The site on this SMI1-KNR4 cell-wall protein mixes two kinds of chemistry. Exposed aromatic and aliphatic side chains invite burial, but among them lie charges, hydroxyls and backbone groups that are costly to take out of water without a new partner. The binder, a nanobody, has to accommodate both.

Target sequence: MYDDLLPLKTPEKLLGNLKPVDAADLRRKHADLPDDYVSFLSRIGAGTIGRSQYSLYTGLVEPGFVYGDVPPQLAGVLLFGDDFQGFNAGFRTKTWEVVEIDPLDRRVHVAAPSFEAFIRNTIKNLL

Starting nanobody: DVQLVESGGGLVQPGGSLRLSCAASESIRRIYYLAWYRQGPGEQRELVAVITINGNANYADSVKGRFTISRDNAKNMVYLLMSNLRPEDTAVYYCNRLLGGPWGQGTQVTVSS

Predicted structure:
């Protein structure tokens, strides 16, 4: 999975700063993580994509650390990244679809049906 | 990647205070989330506090009301003001981006009578 992205991991390429994350560590914290998310973090990595274009976290963070009071539309959401402009992305843990949160009004939009769809589109748009 | 170097740790009595500093090698102005973590003896590293680019801060329950995170974007500094310290706060403290890498050496805080 993701072997086609390995050419982008060379120094100075889009994914060159990403560092692999231990899959066992990820699943220890959240046993039901989607395989496409775990595979990306373990094979490609986490960190900064491009020159401050996307921040992919080494795991998931509860919205309370980001927003304080968690509004009802964020119930069951765990965050995996941001675009350096306050738009967080995360999972709805009931479906594991990817959502984005608008920093201005905390509106939640489905951004992709899966992490793989989300991250491949993000990478494509940054090339 | 920005390099972050922690300092300001030390030995302190229970109820005491310390201010930790974190110096960045590059501008932090565009880094939306900065954080402090700690790792106690035999424990895993845990998130302690997060601060946004706009100065909004959130804390782990174990330190809420006692610790204050701040950032100075002009000086490329992140701080952790720790008050009313307890023996359970003994740990190596690390500064980083929210769930980023790589880690610095950290700064040791020891709370002992």
């Amino acid at each position: 999975m993701y072997d086609d992205l390995l050419p982008l991991k060379t120094p100075e390429k889009l994914l060159g700063n990403l560092k692999p994350v231990d899959a066992a560590d990820l699943r220890r914290k959240h046993a039901d993580l989607p395989d496409d998310y775990v595979s990306f973090l373990s094979r490609i990595g986490a960190g900064t994509i491009g020159r401050s274009q996307y921040s992919l976290y080494t795991g998931l963070v509860e919205p309370g650390f980001v927003y304080g009071d968690v509004p009802p539309q964020l119930a069951g959401v765990l965050l995996f990244g941001d675009d350096f402009q306050g738009f967080n992305a995360g999972f709805r843990t009931k479906t594991w679809e990817v959502v984005e949160i608008d920093p201005l009004d905390r509106r939640v939009h489905v951004a992709a049906p899966s992490f793989e769809a989300f991250i491949r589109n993000t990478i494509k748009n940054l090339l | 990647d920005v390099q972050l170097v922690e300092s300001g740790g030390g030995l302190v009595q229970p109820g005491g205070s310390l201010r930790l500093s974190c110096a960045a090698s590059e501008s932090i102005r565009r880094i939306y989330y900065l954080a402090w973590y700690r790792q106690g003896p035999g424990e895993q590293r845990e998130l302690v506090a997060v601060i946004t680019i706009n100065g909004n801060a959130n804390y782990a329950d174990s330190v809420k009301g006692r610790f204050t995170i701040s950032r100075d974007n002009a000086k490329n500094m992140v701080y952790l003001l720790m008050s009313n310290l307890r023996p359970e706060d003994t740990a190596v403290y690390y500064c980083n981006r929210l769930l980023g890498g790589p880690w610095g050496q950290g700064t040791q805080v020891t709370v002992s009578s």

All structures and outcomes here are computed, not measured, and real binding may differ. Numbering is sequential along each chain and follows no antibody scheme.

At the start, Tyr32 and Tyr33 of the binder's CDR1 cover the region around target Asp82 and Gly86. Framework Leu47 and CDR2 residues Val50, Asn58 and Ala60 surround target Phe65. In CDR3, Arg97 hydrogen-bonds to target Thr48 and Ser55, while binder Leu98 and Leu99 lie against target Tyr57 and Val61. Each trial edits the reference, the best design so far, and is compared with it.

Trial 1 makes Y59L in CDR2 and G100E in CDR3. Tyr59 only grazes target Phe65, as Gly100 does target Thr58. The variant scores below the reference. Leu59 finds no lasting partner. Glu100 meets target Gly47 and hydrogen-bonds to Ser55, but the CDR3 leucines give up contacts with target Gly59, Leu60 and Val61, so the new bond may come at the expense of the loop's fit.

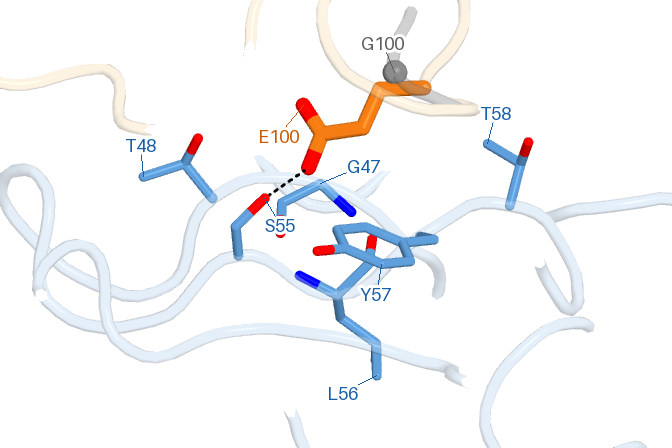
G100E beside target Gly47, Ser55 and Thr58, with the old side chain gray, the new one orange and target residues blue. Only one of the repeated predictions is pictured each time, with dashes for its possible hydrogen bonds; the text follows the consensus of the predictions, so the two can differ.

Trial 2 pairs R30T in CDR1 with G100A. Arg30 brushes target Ser52 and Phe84, and Gly100 brushes target Thr58. Computed binding is essentially unchanged, and the reference stays. Thr30 still skims target Phe84, and Ala100 has no steady contact. Hydrogen bonds from Arg97 to target Ser55 and from Leu99 to the side chain of target Thr58 disappear, which suggests that neither is essential.

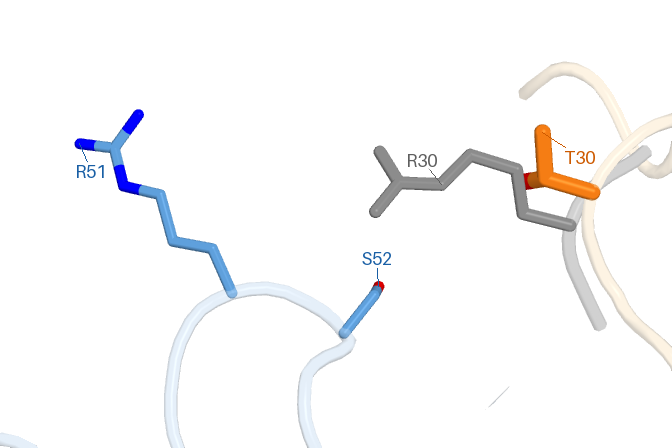
R30T near target Arg51 and Ser52.

Trial 3 combines R29S, Y33F and N56K. Arg29 in CDR1 and Asn56 in CDR2 have no regular partners, whereas Tyr33 rests on target Val66, Asp82 and Asn88, hydrogen-bonding to the last. The result is a large predicted loss, with no reliable placement of the nanobody. Phenylalanine lacks the hydroxyl for that bond, but the loss cannot be assigned to any one edit.

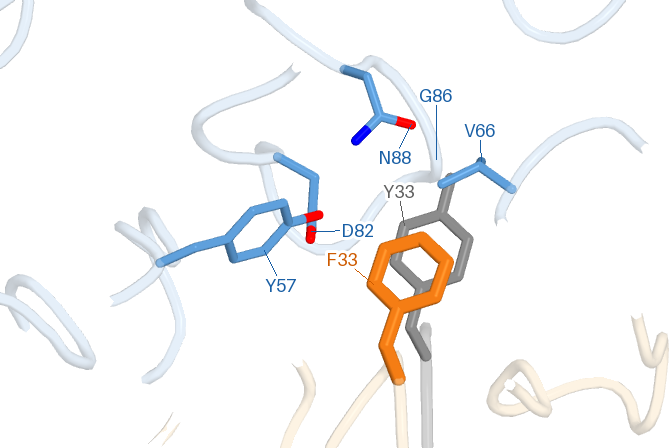
Y33F among target Val66, Asp82 and Asn88.

Trial 4 introduces Y33L, L99V and G101I. Tyr33 sits on the target's Val66 patch, and Gly101 in CDR3 holds no contact. Leu99 lies along target Tyr57, Gly59, Leu60 and Val61, its backbone hydrogen-bonded to that of target Thr58. The calculation strongly disfavors the set and leaves the complex uncertain. Losing the ring at 33 or branching next to the backbone at 99 could each spoil the fit.

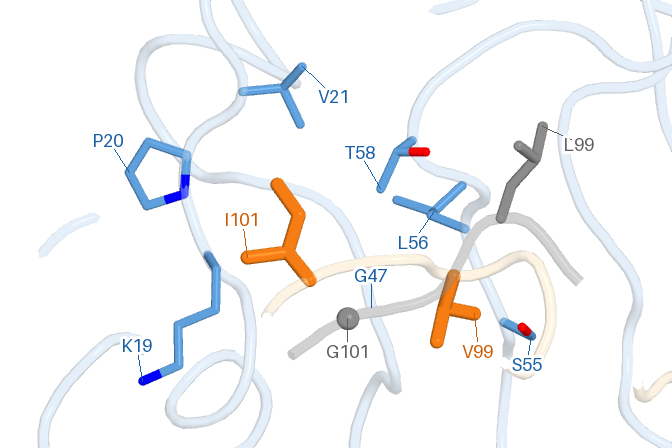
L99V and G101I with target Lys19, Leu56 and Thr58.

In trial 5, Y33F, T52F and L99F install three phenylalanines. Tyr33 and Leu99 cover target Val66 and Tyr57 respectively, while Thr52 in CDR2 only just reaches target Val66. Computed binding falls sharply. No dependable arrangement emerges, though the added bulk at 52 and 99 may crowd the interface.

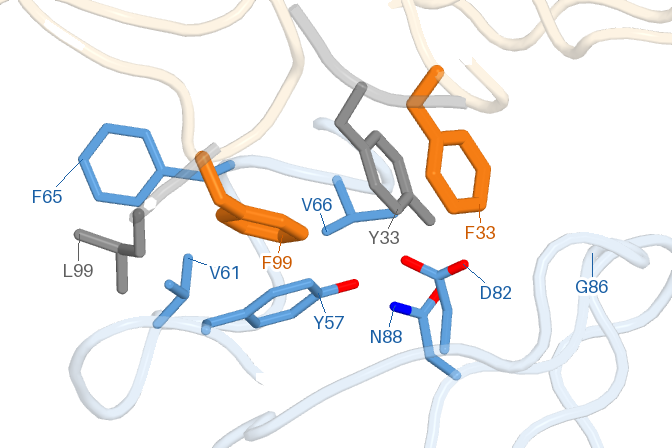
L99F and Y33F with target Tyr57, Val61, Val66 and Asp82.

Trial 6 alters CDR1 with R30Y and Y32F. Arg30 lightly touches target Ser52 and Phe84, and Tyr32 leans on target Gln85 and Gly86. The pair is predicted to be damaging. It removes a charge at 30 and a hydroxyl at 32, but the binding mode is too uncertain to show whether either matters.

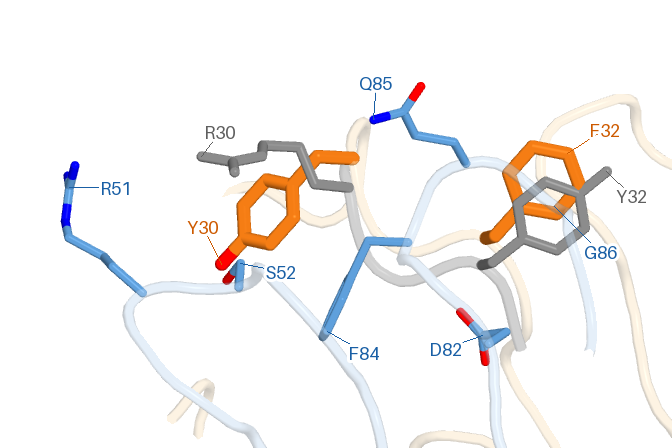
Y32F and R30Y near target Ser52, Phe84, Gln85 and Gly86.

Trial 7 brings together Y33F, N56K and G101I. Of the old residues, only Tyr33 steadily engages the target, at Val66, Asp82 and Asn88. This variant scores above the reference and replaces it, carrying all three edits forward. Phe33 keeps the packing without the hydrogen bond. Ile101 settles against target Lys19 and Thr58, and binder Pro102 also reaches that lysine.

There are apparent costs: Lys56 approaches the like charge of target Arg106, binder Asn58 leaves target Phe65, and binder Leu98 leaves target Val61. The new nonpolar contacts plausibly outweigh these, since lysine and threonine both offer hydrocarbon surface. Trial 3 shares Y33F and N56K but differs at both 29 and 101, so it does not isolate Ile101.

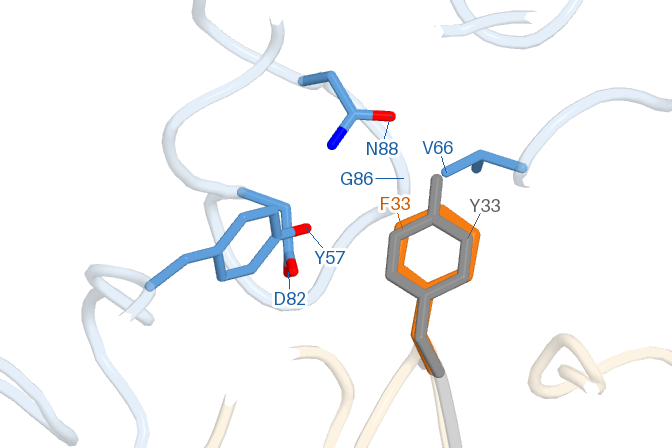
Y33F with target Tyr57, Val66, Asp82 and Asn88.

Trial 8 makes N58L and I101Y. In this reference, Asn58 hydrogen-bonds to the target backbone at Val66 and Gly68, and Ile101 rests on target Lys19 and Thr58. The variant scores far lower and cannot be docked with confidence. Leucine cannot supply the amide's hydrogen bonds, and tyrosine may fit poorly where isoleucine sits.

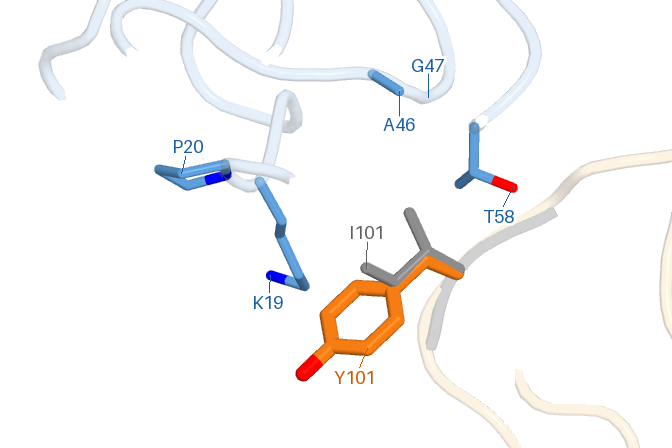
I101Y laid onto the reference pose, near target Lys19, Ala46 and Thr58.

Trial 9 tries R30K and L99I. Arg30 now hydrogen-bonds to the backbone of target Ser52, and Leu99 follows the target from Tyr57 to Val61. A steep predicted loss follows, leaving no trustworthy complex. Although charge and hydrophobicity are conserved, lysine's shorter reach or isoleucine's branch near the backbone may disturb the local geometry.

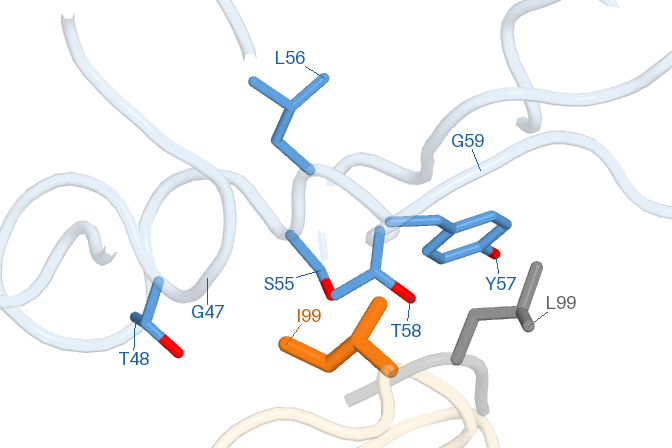
L99I laid onto the reference pose, by target Tyr57, Thr58 and Gly59.

Trial 10 applies F33A, N58G and I101G. Phe33 covers target Val66, Asp82 and Asn88, binder Asn58 bonds to the target backbone, and binder Ile101 meets target Lys19 and Thr58. These edits are predicted to be severely damaging. The nanobody's position is unresolved, probably because three separate patches lose side chains at once.

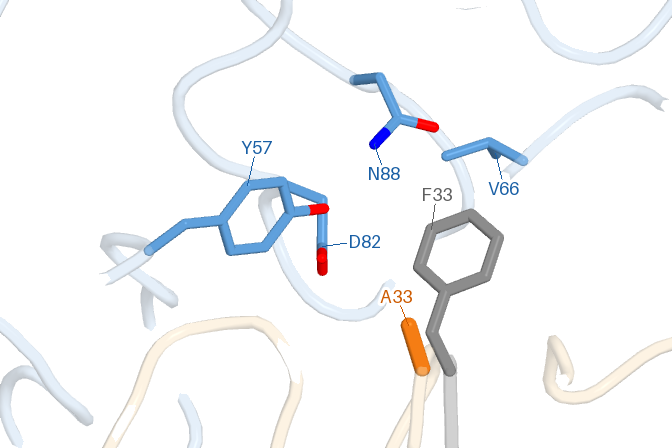
F33A facing target Val66, Asp82 and Asn88.

Trial 11 consists of R30S, Y32W and N58G. Arg30 and Asn58 both bond to the target backbone, and Tyr32 lies on target Gln85 and Gly86. Computed binding goes down a long way, and no contacts can be read reliably. Lost hydrogen bonds and an oversized ring at 32 are both possible causes.

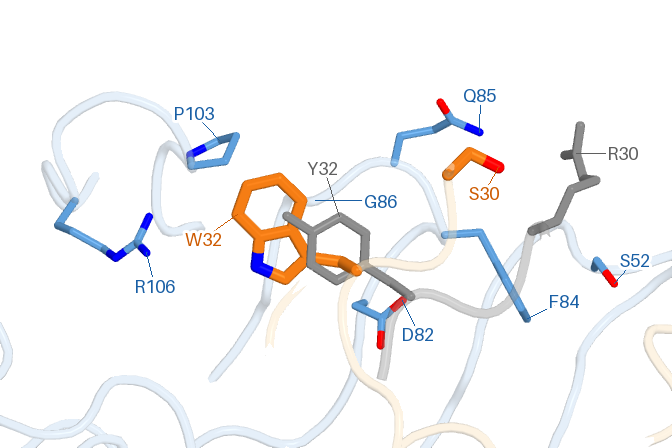
Y32W and R30S near target Ser52, Phe84, Gln85 and Gly86.

Trial 12 edits CDR3 with L99Y and G100A. Leu99 contacts target Tyr57, Gly59, Leu60 and Val61, while Gly100 grazes target Thr58. The calculation disfavors the pair. Tyr99 keeps target Tyr57, Val61 and the backbone pairing with Thr58, but sheds its other contacts, and Ala100 adds none. Binder Asp1, Arg30 and Pro102 also lose contacts, suggesting that the larger ring may shift the whole nanobody.

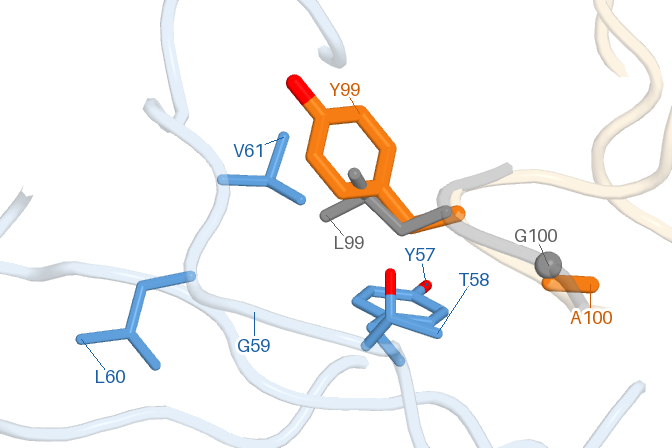
L99Y and G100A along target Tyr57 to Val61.

Trial 13 makes R29S and T52A, replacing residues that have no steady target partner in the reference. The outcome is a predicted gain, and both edits enter the reference. Neither new residue engages the target. Elsewhere, Asn58 regains target Phe65 and Leu98 regains target Val61, while binder Arg30, Phe33 and Pro102 lose target Ser52, Asn88 and Lys19 respectively. Smaller side chains may let the loops resettle, but the contacts offer no direct explanation. All the edits of trial 3 are now in the reference, showing how much their effect depends on context.

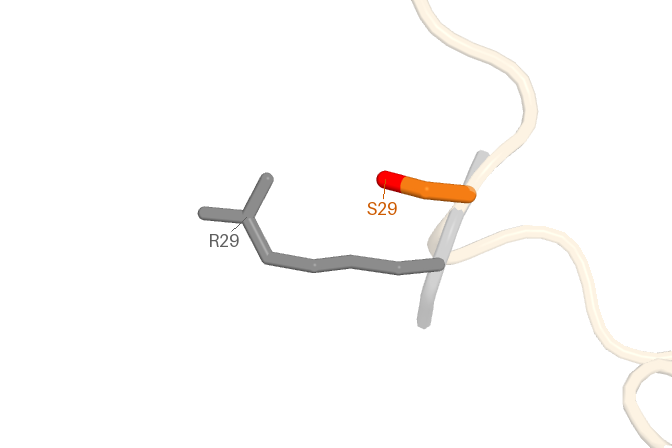
R29S, with no target residue close enough to draw.

Trial 14 combines Y59N, L98D and I101R. Tyr59 skims target Phe65, Leu98 covers target Tyr57 and Val61, and Ile101 adjoins target Lys19 and Thr58. The design scores far below the reference, with no credible binding mode. Charge is a likely culprit, since Asp98 would face a hydrophobic patch and Arg101 a positive lysine.

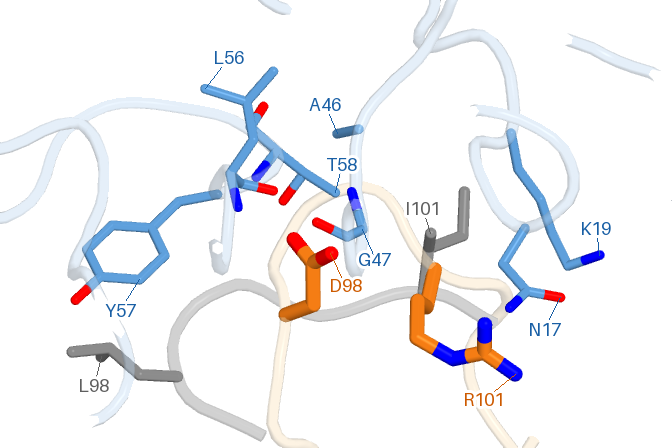
L98D and I101R laid onto the reference pose, near target Lys19, Tyr57 and Thr58.

In trial 15 the edits are F33R, Y59L and L98M. Phe33 sits on target Val66 and Asp82, Tyr59 at the edge of target Phe65, and Leu98 on target Tyr57 and Val61. The combination is heavily disfavored by the calculation, and its geometry is unsettled. Arginine could in principle pair with target Asp82, but flexible chains at 33 and 98 may pack less well than the ring and leucine they replace.

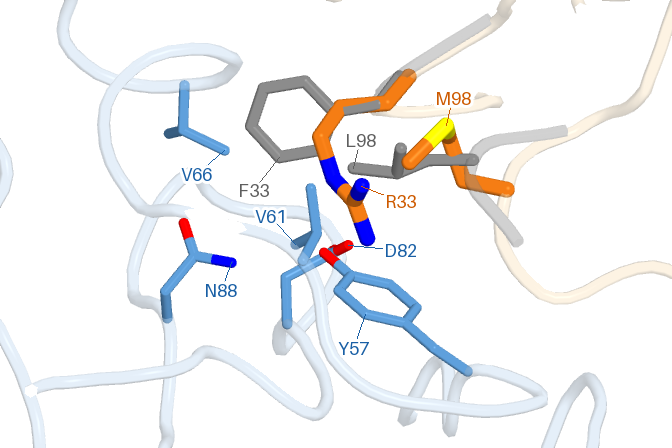
F33R and L98M laid onto the reference pose, with target Tyr57, Val61, Val66 and Asp82.

Trial 16 couples A52T with L99I. Ala52 has no stable contact, while Leu99 runs beside target Tyr57 to Val61 and bonds to Thr58. The predicted loss is large, and the model cannot place the nanobody securely. Threonine at 52 is compatible with earlier references, so suspicion falls mainly on Ile99, which, like valine, branches beside the bonded backbone.

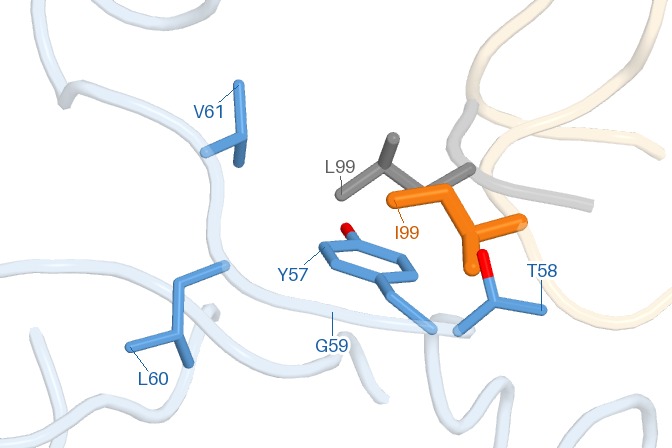
L99I laid onto the reference pose, along target Tyr57 to Val61.

Trial 17 makes I53L and L99G. Ile53 in CDR2 has no lasting partner, whereas Leu99 touches target Tyr57, Gly59, Leu60 and Val61 and bonds to Thr58. Computed binding goes up, and the variant becomes the reference. Leu53 remains unengaged, and Gly99 keeps only the backbone pairing with target Thr58. Phe33 gains target Gly86, and Pro102 returns to target Lys19. Position 99 thus appears to matter chiefly for its backbone, and glycine may let the loop settle more comfortably, although Leu53 could contribute indirectly.

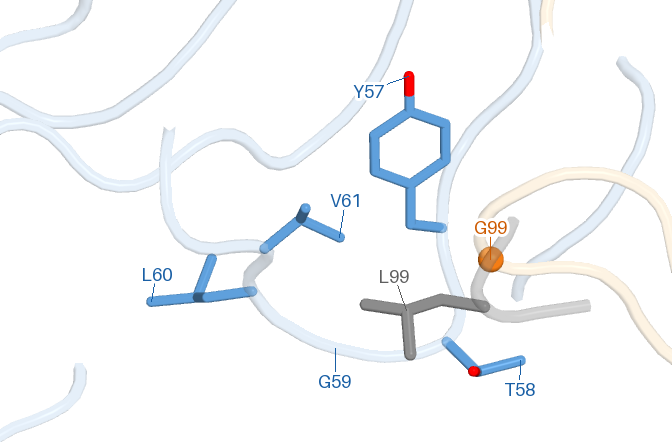
L99G along target Tyr57 to Val61.

This is the best design overall, carrying R29S, Y33F, T52A, I53L, N56K, L99G and G101I. It scores far above the start, and its interface is predicted with confidence.

Final nanobody: DVQLVESGGGLVQPGGSLRLSCAASESISRIYFLAWYRQGPGEQRELVAVIALNGKANYADSVKGRFTISRDNAKNMVYLLMSNLRPEDTAVYYCNRLGGIPWGQGTQVTVSS

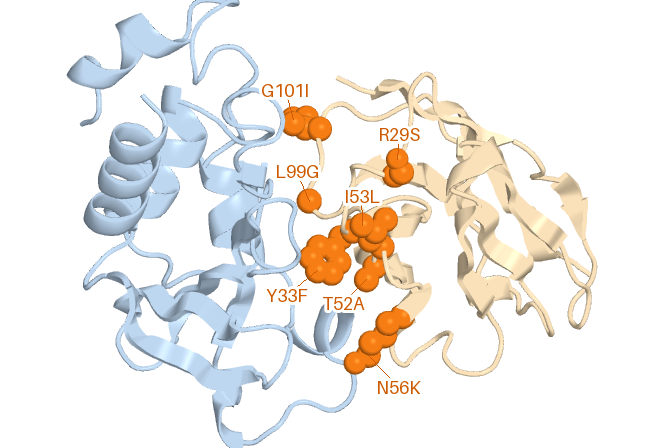
The final complex, with the target pale blue, the binder pale orange and side chains that differ from the start as orange spheres.

The predictions favor a CDR3 that pairs its backbone at 99 with target Thr58. Glycine or leucine serves there, while every variant with valine, isoleucine or an aromatic residue scores lower. Around it, the favored design uses Arg97 to hydrogen-bond to target Thr48 and Ser55, Leu98 to cover target Tyr57 and Val61, and Ile101 and Pro102 to pack against target Lys19. Variants that put charge at 98, 100 or 101 are disfavored.

In CDR1, the calculations prefer Tyr32 against target Phe84, Gln85 and Gly86, and an aromatic ring at 33, with no need for a hydroxyl, over target Val66 and Asp82. Binder Leu47, Val50 and Ala60 give target Phe65 a nonpolar seat, with binder Asn58 bonding to the nearby target backbone and a small residue at 52. Lys56 bonds to the backbone of target Tyr67 but remains near target Arg106, so its value is uncertain. Because every trial changes several residues, these preferences are inferences. They argue against removing the ring at 33 or the amide at 58, charging the hydrophobic CDR3 contacts, or crowding the backbone at 99.